The binder covers one face of a helix in the Arm DNA-binding domain-containing protein of Tannerella forsythia, together with a neighboring loop and strand. Exposed hydrophobic side chains run along this surface, bordered by glutamates and lysines. The binder is a 124-residue nanobody that reaches it mainly through three loops, CDR1, CDR2 and CDR3.

Target sequence: MKSTFRILFYVKRDKQRADGTAPIMCRITVDGQASRFNTKMNINPVYWDAKAAAATGRTKEAMEINSFLNEIKTSIYKFITIC

Starting nanobody: QVQLVESGGGLVQAGGSLKVSCAASGRSVSYYAIAWFRQAPGKEREFVSGIDTDDNTGYADSVKGRFTISRDNTKNTVSLQMDSLKPEDTAVYYCAAPPVVFGLPIPESQVNYWGQGTQVTVSS

A model of the two together, with the target as the first chain:
Amino acid sequence: MKSTFRILFYVKRDKQRADGTAPIMCRITVDGQASRFNTKMNINPVYWDAKAAAATGRTKEAMEINSFLNEIKTSIYKFITIC
Amino acid sequence: QVQLVESGGGLVQAGGSLKVSCAASGRSVSYYAIAWFRQAPGKEREFVSGIDTDDNTGYADSVKGRFTISRDNTKNTVSLQMDSLKPEDTAVYYCAAPPVVFGLPIPESQVNYWGQGTQVTVSS
């Protein structure tokens, strides 16, 4: 029941599209068991900071992506905390 | 941030039909699972129907076969077609936007954004 838990956002570069964007994925790991889902956001990998797991820059698009990734993270933590 | 506004509520005779819509602004509706909840007078809010980001749908047992949820990403809306309405369907209907779904029915605790609600009244 009590376990290790991690959330990671990453860009799936092997699925880069013709317009240069690639999907942002979320991996949730619980006790070494991973689940993945597509956030439905896409970003040019040039504007992705893998160490920070976030979009770079202060453009409207980058801030919207980072805001949505934070919403996802908050929702996952809320679920884990309640349970 | 996303803002949700419901519309299409009203008064309808039992056996009639009504369509309620949820208009999203600020962000594409395609990023969210969208659910309809309803609250009848004196009752707790209950899940009615949901549609996930891959367009899989779910329904409460009390509405299966009568209600149909759909998403229109072009209009940035989610709609609930309600057929064969009964007086017990009378409620305020709320649109809800959880970005992550951990199961069906969608629990209120997963909802990040609520609309103001639209009243549906079914007369006998």

Every interface here is a computer model, and every effect on binding is predicted from such models, not measured. Residues are numbered sequentially along each chain, not by an antibody scheme. Each mutant is built from and compared with the template, the best nanobody so far.

At the start, binder Arg27, Tyr31, Tyr32 and Pro99 surround target Phe68, while binder Arg27, Tyr32 and Tyr113 make polar contacts with target Glu71.

## Mutant 1: P98A

Following P98A, the nanobody is predicted to bind more strongly. Neither proline nor alanine at this CDR3 position keeps steady contact with the target, but binder Val111 gains a backbone hydrogen bond to target Lys78. Removing proline's ring may let the loop settle differently. This mutant becomes the template.

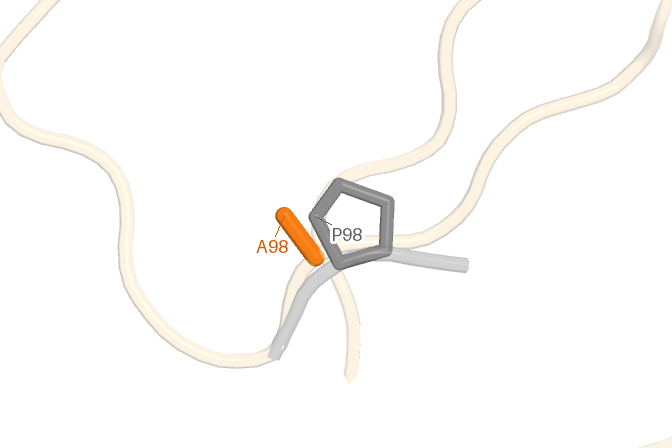
P98A, with the old side chain in gray and the new in orange; target residues, blue in other close-ups, are too distant to appear. Each close-up shows one of several predicted models, with close polar atoms joined by dashes; some don't hold up in repeat predictions, and the text doesn't count them.

## Mutant 2: Y31R+P99L+Q110M

The Y31R+P99L+Q110M mutant shows reduced predicted binding. In CDR1, Arg31 hydrogen-bonds to the backbone of target Lys40 but lacks tyrosine's packing against Lys40 and Met41. In CDR3, Leu99 loses target Ile72 and Ser75, while Met110 stays against target Phe79. Thinner packing may contribute, though no single mutation can be blamed.

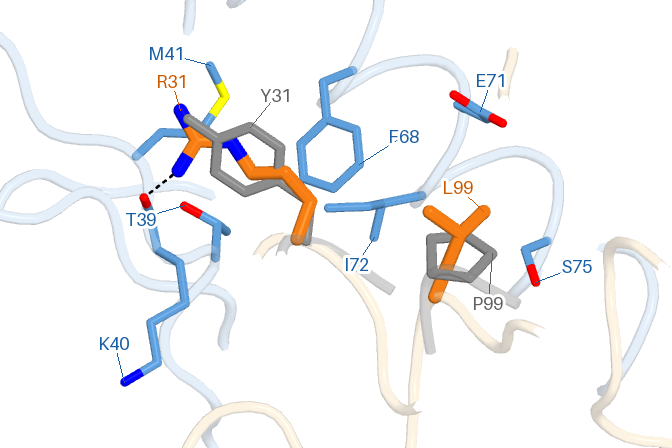
P99L and Y31R near target Lys40, Met41, Phe68 and Ile72.

## Mutant 3: S109D

Taken on its own, S109D appears neutral for modelled binding. Ser109 in CDR3 rests against target Ile82, whereas aspartate only grazes target Lys78. Opposite charges come close without forming a salt bridge, and the template stays.

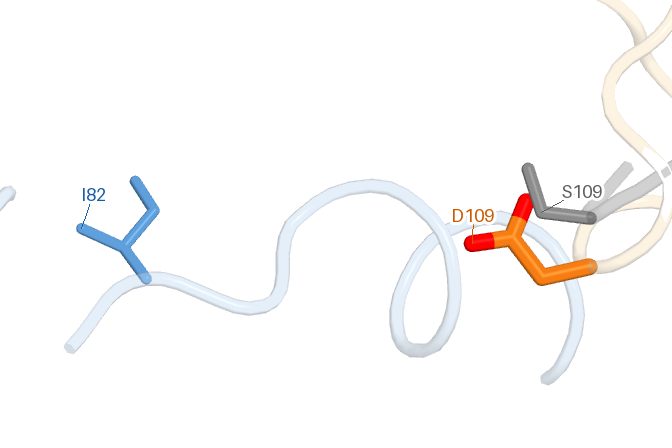
S109D beside target Ile82.

## Mutant 4: T53S+N112D

Between the template and T53S+N112D, neither is the better predicted binder. Position 53 in CDR2 only brushes target Lys40 with either side chain. In CDR3, Asp112 turns asparagine's marginal contacts into a hydrogen bond to target Ser75 and a salt bridge with target Lys78. These new contacts bring no evident net gain, and neither mutation is kept.

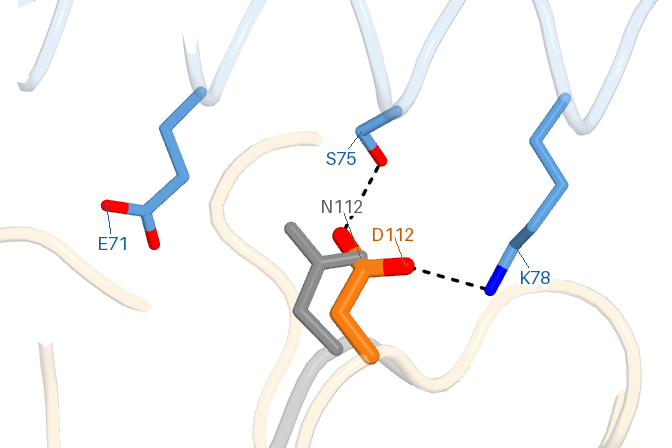
N112D with target Glu71, Ser75 and Lys78.

## Mutant 5: Y32F

According to the prediction, Y32F binds worse than the template. The CDR1 ring still lies against target Phe68, but without its hydroxyl it cannot hydrogen-bond to target Glu71. Binder Arg27 also loses a salt bridge with target Glu64, so the hydroxyl may help organize its surroundings.

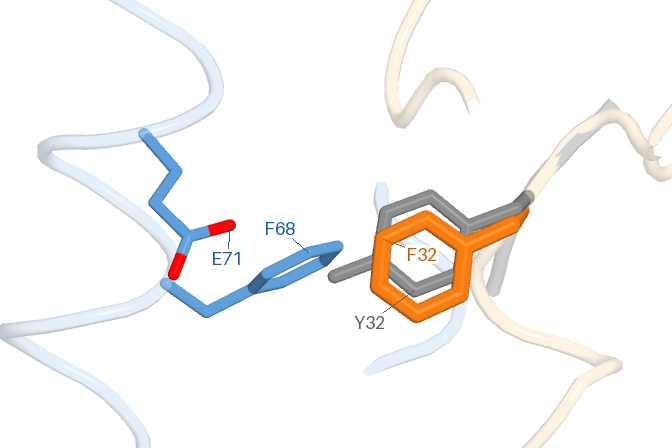
Y32F beside target Phe68 and Glu71.

## Mutant 6: R27G+D54Y

For R27G+D54Y, the computed effect on binding is negative. Arg27 in CDR1 pairs with target Glu64 and Glu71 and leans on Phe68; glycine does none of this. In CDR2, Tyr54 replaces a salt bridge to target Lys40 with simple packing. Either loss of charge pairing could matter.

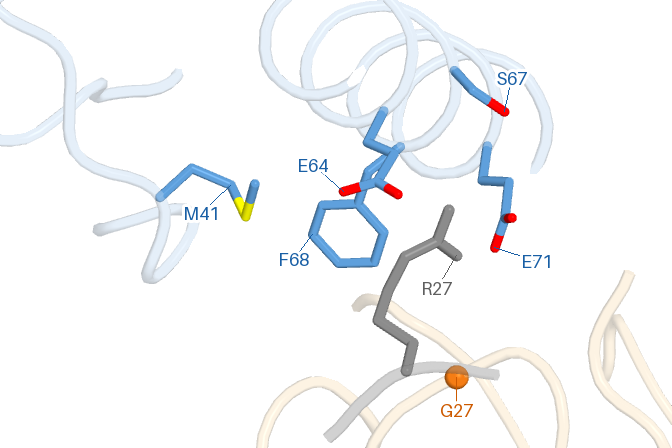
R27G near target Glu64, Phe68 and Glu71.

## Mutant 7: F102W

Following F102W, the nanobody is expected to bind more weakly. Both aromatic side chains at this CDR3 position meet target Ile28 and Phe79, so the contacts do not explain the decline.

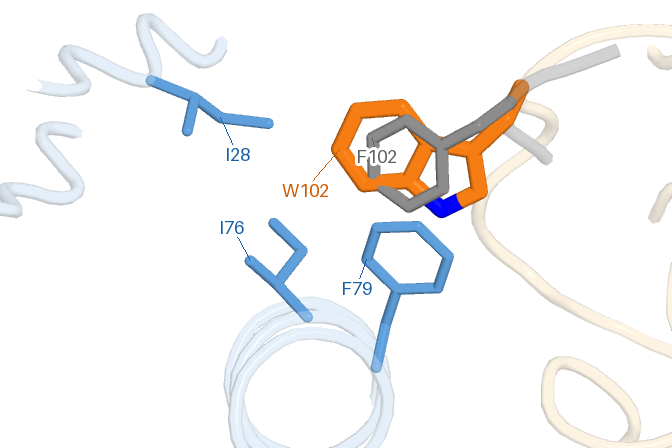
F102W among target Ile28, Ile76 and Phe79.

## Mutant 8: P99L+Q110F

The P99L+Q110F mutant shows reduced binding in the model. Leu99 loses proline's contact with target Ser75, while Phe110 meets target Phe79 as glutamine does. Binder Arg27, Tyr32 and Val111 lose polar links to target Glu64, Glu71 and Lys78, respectively, suggesting that the bulkier CDR3 pair shifts the wider interface.

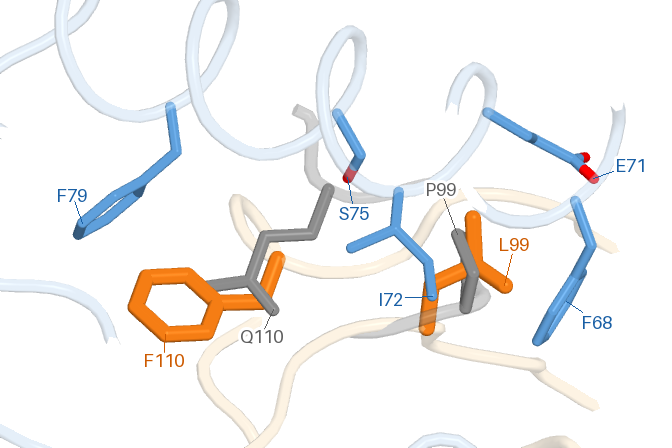
P99L and Q110F along target Phe68, Ile72, Ser75 and Phe79.

## Mutant 9: R27K+Y31E+Y113E

Taken together, R27K+Y31E+Y113E appears to disfavor predicted binding strongly. The nanobody cannot be placed reliably, so its new contacts are unknown. In the template, Tyr31 covers target Lys40, Met41 and Phe68, and Tyr113 of CDR3 hydrogen-bonds to target Glu71. Both rings are removed, and a glutamate at 113 might repel that acidic partner.

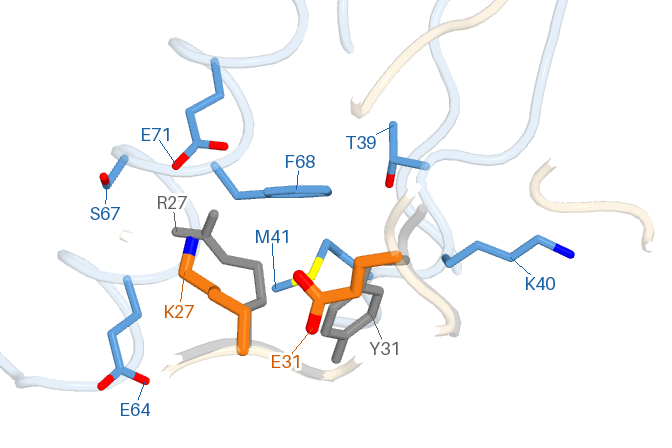
R27K and Y31E with target Lys40, Glu64, Phe68 and Glu71.

## Mutant 10: Y32L

Of the template and Y32L, the template is by far the better predicted binder. No dependable bound arrangement emerges for the mutant. Leucine offers neither an aromatic ring for target Phe68 nor a donor for target Glu71. Since Y32F costs less, the ring probably matters in addition to the hydroxyl.

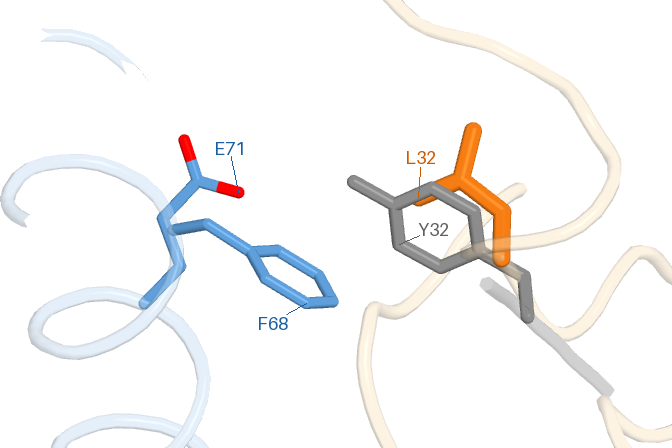
Y32L with target Phe68 and Glu71.

## Mutant 11: R27N+Q110W+Y113N

The prediction has R27N+Q110W+Y113N binding far worse than the template. Asn27 scarcely reaches target Glu64, Phe68 and Glu71, and Asn113 only skims Glu71, while Trp110 keeps the contact with target Phe79. Asparagine can donate hydrogen bonds, but it may be too short to replace arginine and tyrosine here.

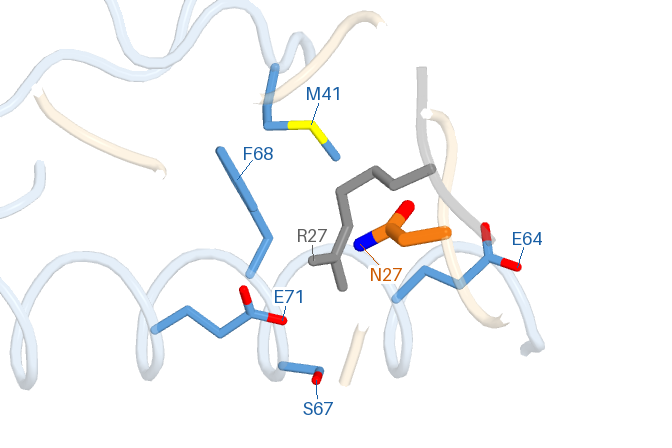
R27N near target Glu64, Phe68 and Glu71.

## Mutant 12: R27K+S109M+Q110R

Computed against the template, R27K+S109M+Q110R is negative for binding. Lys27 retains the positive charge and the contact with target Phe68, yet forms neither of arginine's salt bridges, perhaps because it lacks the broad guanidinium group. Met109 and Arg110 keep their target partners, Ile82 and Phe79, but could still share the blame.

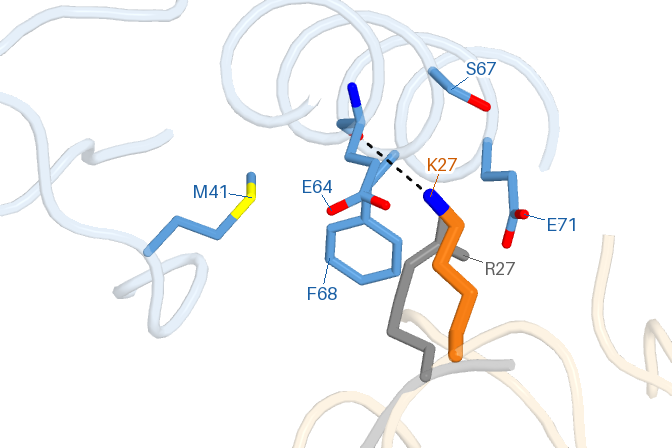
R27K near target Glu64, Phe68 and Glu71.

## Mutant 13: N112H+Y113W

Following N112H+Y113W, predicted binding is weaker. His112 settles against target Glu71 and Thr74, where asparagine makes little contact, and Trp113 preserves tyrosine's packing and hydrogen bond with target Glu71. Nothing in these CDR3 contacts accounts for the loss.

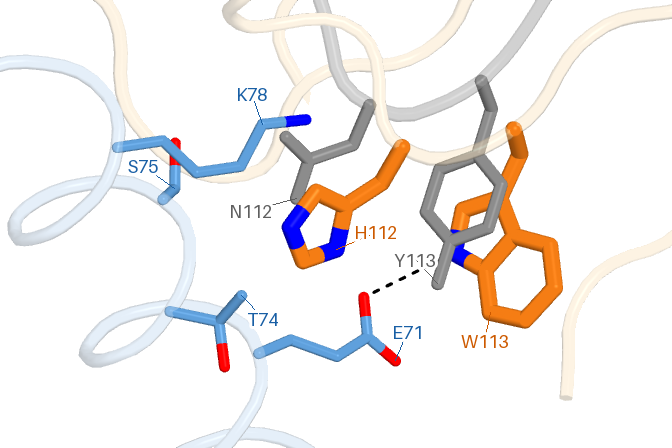
N112H and Y113W with target Glu71, Thr74, Ser75 and Lys78.

## Mutant 14: Y32R+V111R+Y113Q

The Y32R+V111R+Y113Q mutant shows greatly reduced predicted binding, and its position on the target is uncertain. Both tyrosines that hydrogen-bond to target Glu71 are gone, and Arg111 adds positive charge where the template's backbone meets target Lys78. Any of these changes could be responsible.

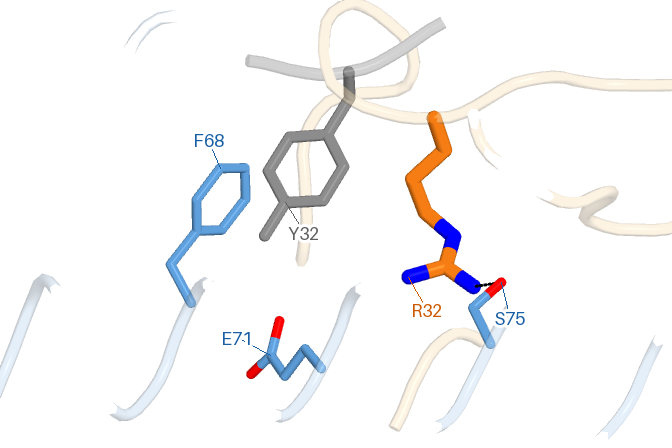
Y32R with target Phe68, Glu71 and Ser75.

## Mutant 15: Y32H

On its own, Y32H appears to disfavor binding in the model. Histidine keeps both the packing against target Phe68 and the hydrogen bond to Glu71. However, binder Arg27 loses its bridge to target Glu64, and Pro99 loses target Ile72 and Ser75. The smaller ring may reach the same partners only by disturbing its neighbors.

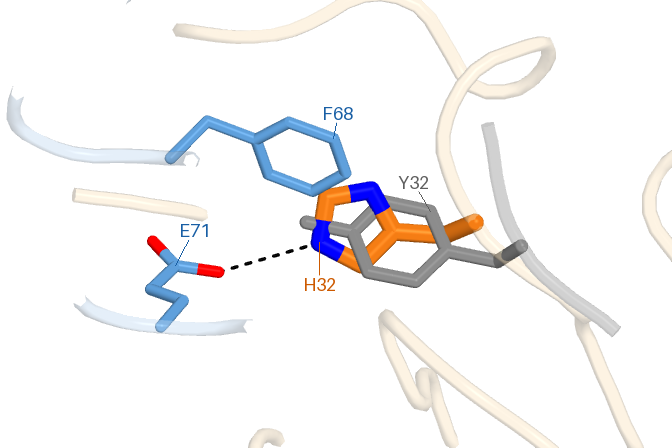
Y32H beside target Phe68 and Glu71.

## Mutant 16: Y31L+P99V

Of the template and Y31L+P99V, the better predicted binder is the mutant. Leu31 covers target Lys40, Met41 and Phe68 as tyrosine does, so this packing needs no aromatic ring. Val99 keeps target Phe68 and Glu71 but leaves Ile72 and Ser75.

Elsewhere, binder Gln1 gains a backbone hydrogen bond to target Glu71, and Thr53 packs against target Lys40. Other contacts lapse, including the hydrogen bond from binder Tyr32 to target Glu71, so the gain has no clear explanation. Both mutations enter the template.

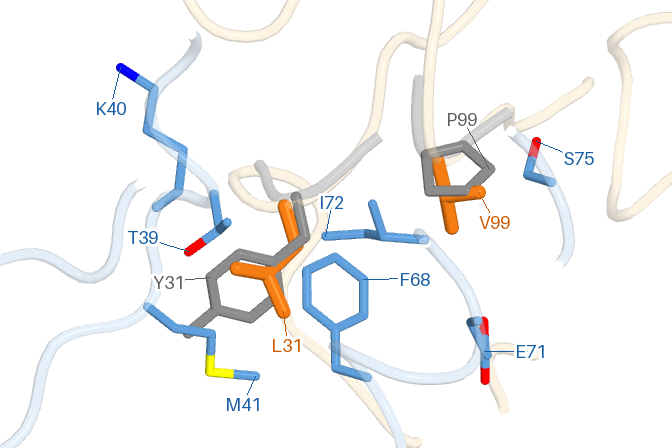
Y31L and P99V with target Lys40, Met41, Phe68 and Glu71.

## Mutant 17: S28F

According to the prediction, S28F binds worse than the new template. Ser28 in CDR1 has no steady partner, whereas phenylalanine reaches target Met41, Glu64, Ile65 and Phe68. Next door, binder Arg27 loses its hydrogen bond to target Ser67 and its packing against Phe68. The two large side chains may compete for one patch.

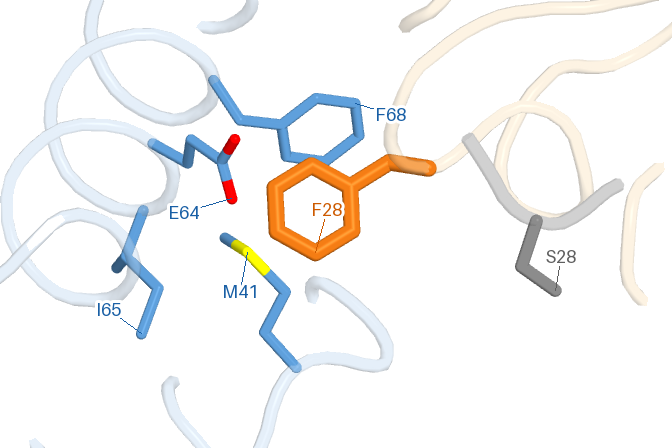
S28F among target Met41, Glu64, Ile65 and Phe68.

## Mutant 18: F102W

Computed on the present template, F102W is flat for binding. Tryptophan keeps target Phe79 and adds Ile28, and binder Tyr32 regains its hydrogen bond to target Glu71. The larger ring has now brought no benefit in two backgrounds, and Phe102 stays.

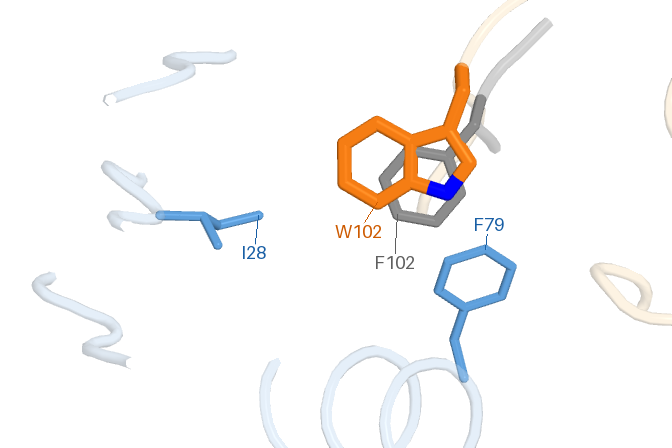
F102W beside target Ile28 and Phe79.

## Mutant 19: R27S+S28F+N112D

Following R27S+S28F+N112D, the nanobody is predicted to bind more strongly. Ser27 gives up arginine's contacts, including the salt bridge to target Glu71, and rests against target Glu64. Phe28 again covers target Met41, Glu64, Ile65 and Phe68. Asp112 forms a salt bridge with target Lys78, and binder Tyr32 and Thr53 gain hydrogen bonds to target Glu71 and Lys40, respectively.

Since S28F alone is unfavorable, shrinking position 27 may make room for the ring, although the share due to Asp112 cannot be separated. All three mutations are kept.

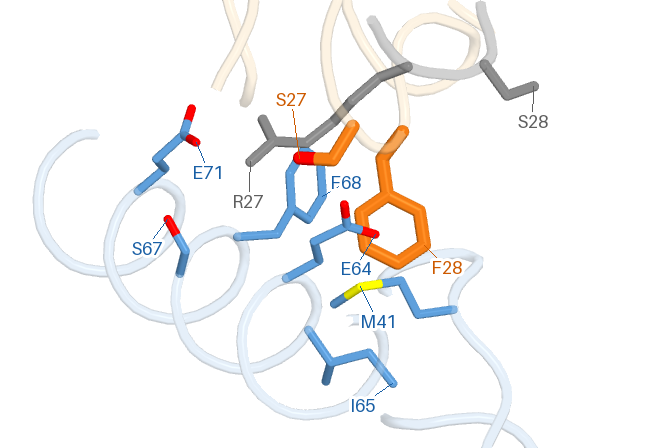
R27S and S28F with target Met41, Glu64, Ile65 and Phe68.

## What the predictions favor

The best design overall is R27S+S28F+Y31L+P98A+P99V+N112D. It is predicted to bind far better than the starting nanobody, with moderate confidence in its modelled interface.

Final nanobody: QVQLVESGGGLVQAGGSLKVSCAASGSFVSLYAIAWFRQAPGKEREFVSGIDTDDNTGYADSVKGRFTISRDNTKNTVSLQMDSLKPEDTAVYYCAAAVVVFGLPIPESQVDYWGQGTQVTVSS

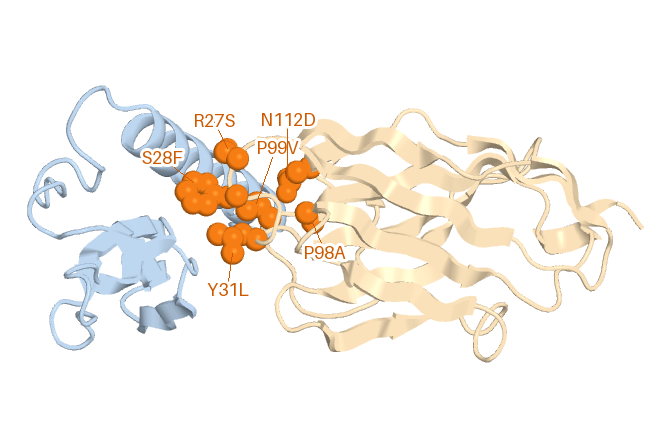
The final complex, with the target pale blue, the binder pale orange and side chains that differ from the start as orange spheres.

The predictions favor hydrophobic cover around target Phe68, supplied by binder Phe28, Leu31, Tyr32 and Val99. Binder Val100 and Phe102 extend it over target Ile72, Ile76 and Phe79. Alanine is preferred to proline at position 98, apparently for an indirect reason.

Around this cover, the favored design meets the target's charges with polar partners: binder Tyr32 and Tyr113 for Glu71, Thr53 and Asp54 for Lys40, and Asp112 and the CDR3 backbone for Lys78. Tyr32 is the best-supported preference, since phenylalanine, histidine and leucine each fall short.

The predictions discourage replacing Tyr32 or placing Phe28 beside Arg27. Leucine at 99 and replacements of Tyr113 also fare poorly, though they are tested only alongside other mutations. Giving up Arg27 is favored only when a small serine takes its place, accompanied by Phe28 and Asp112.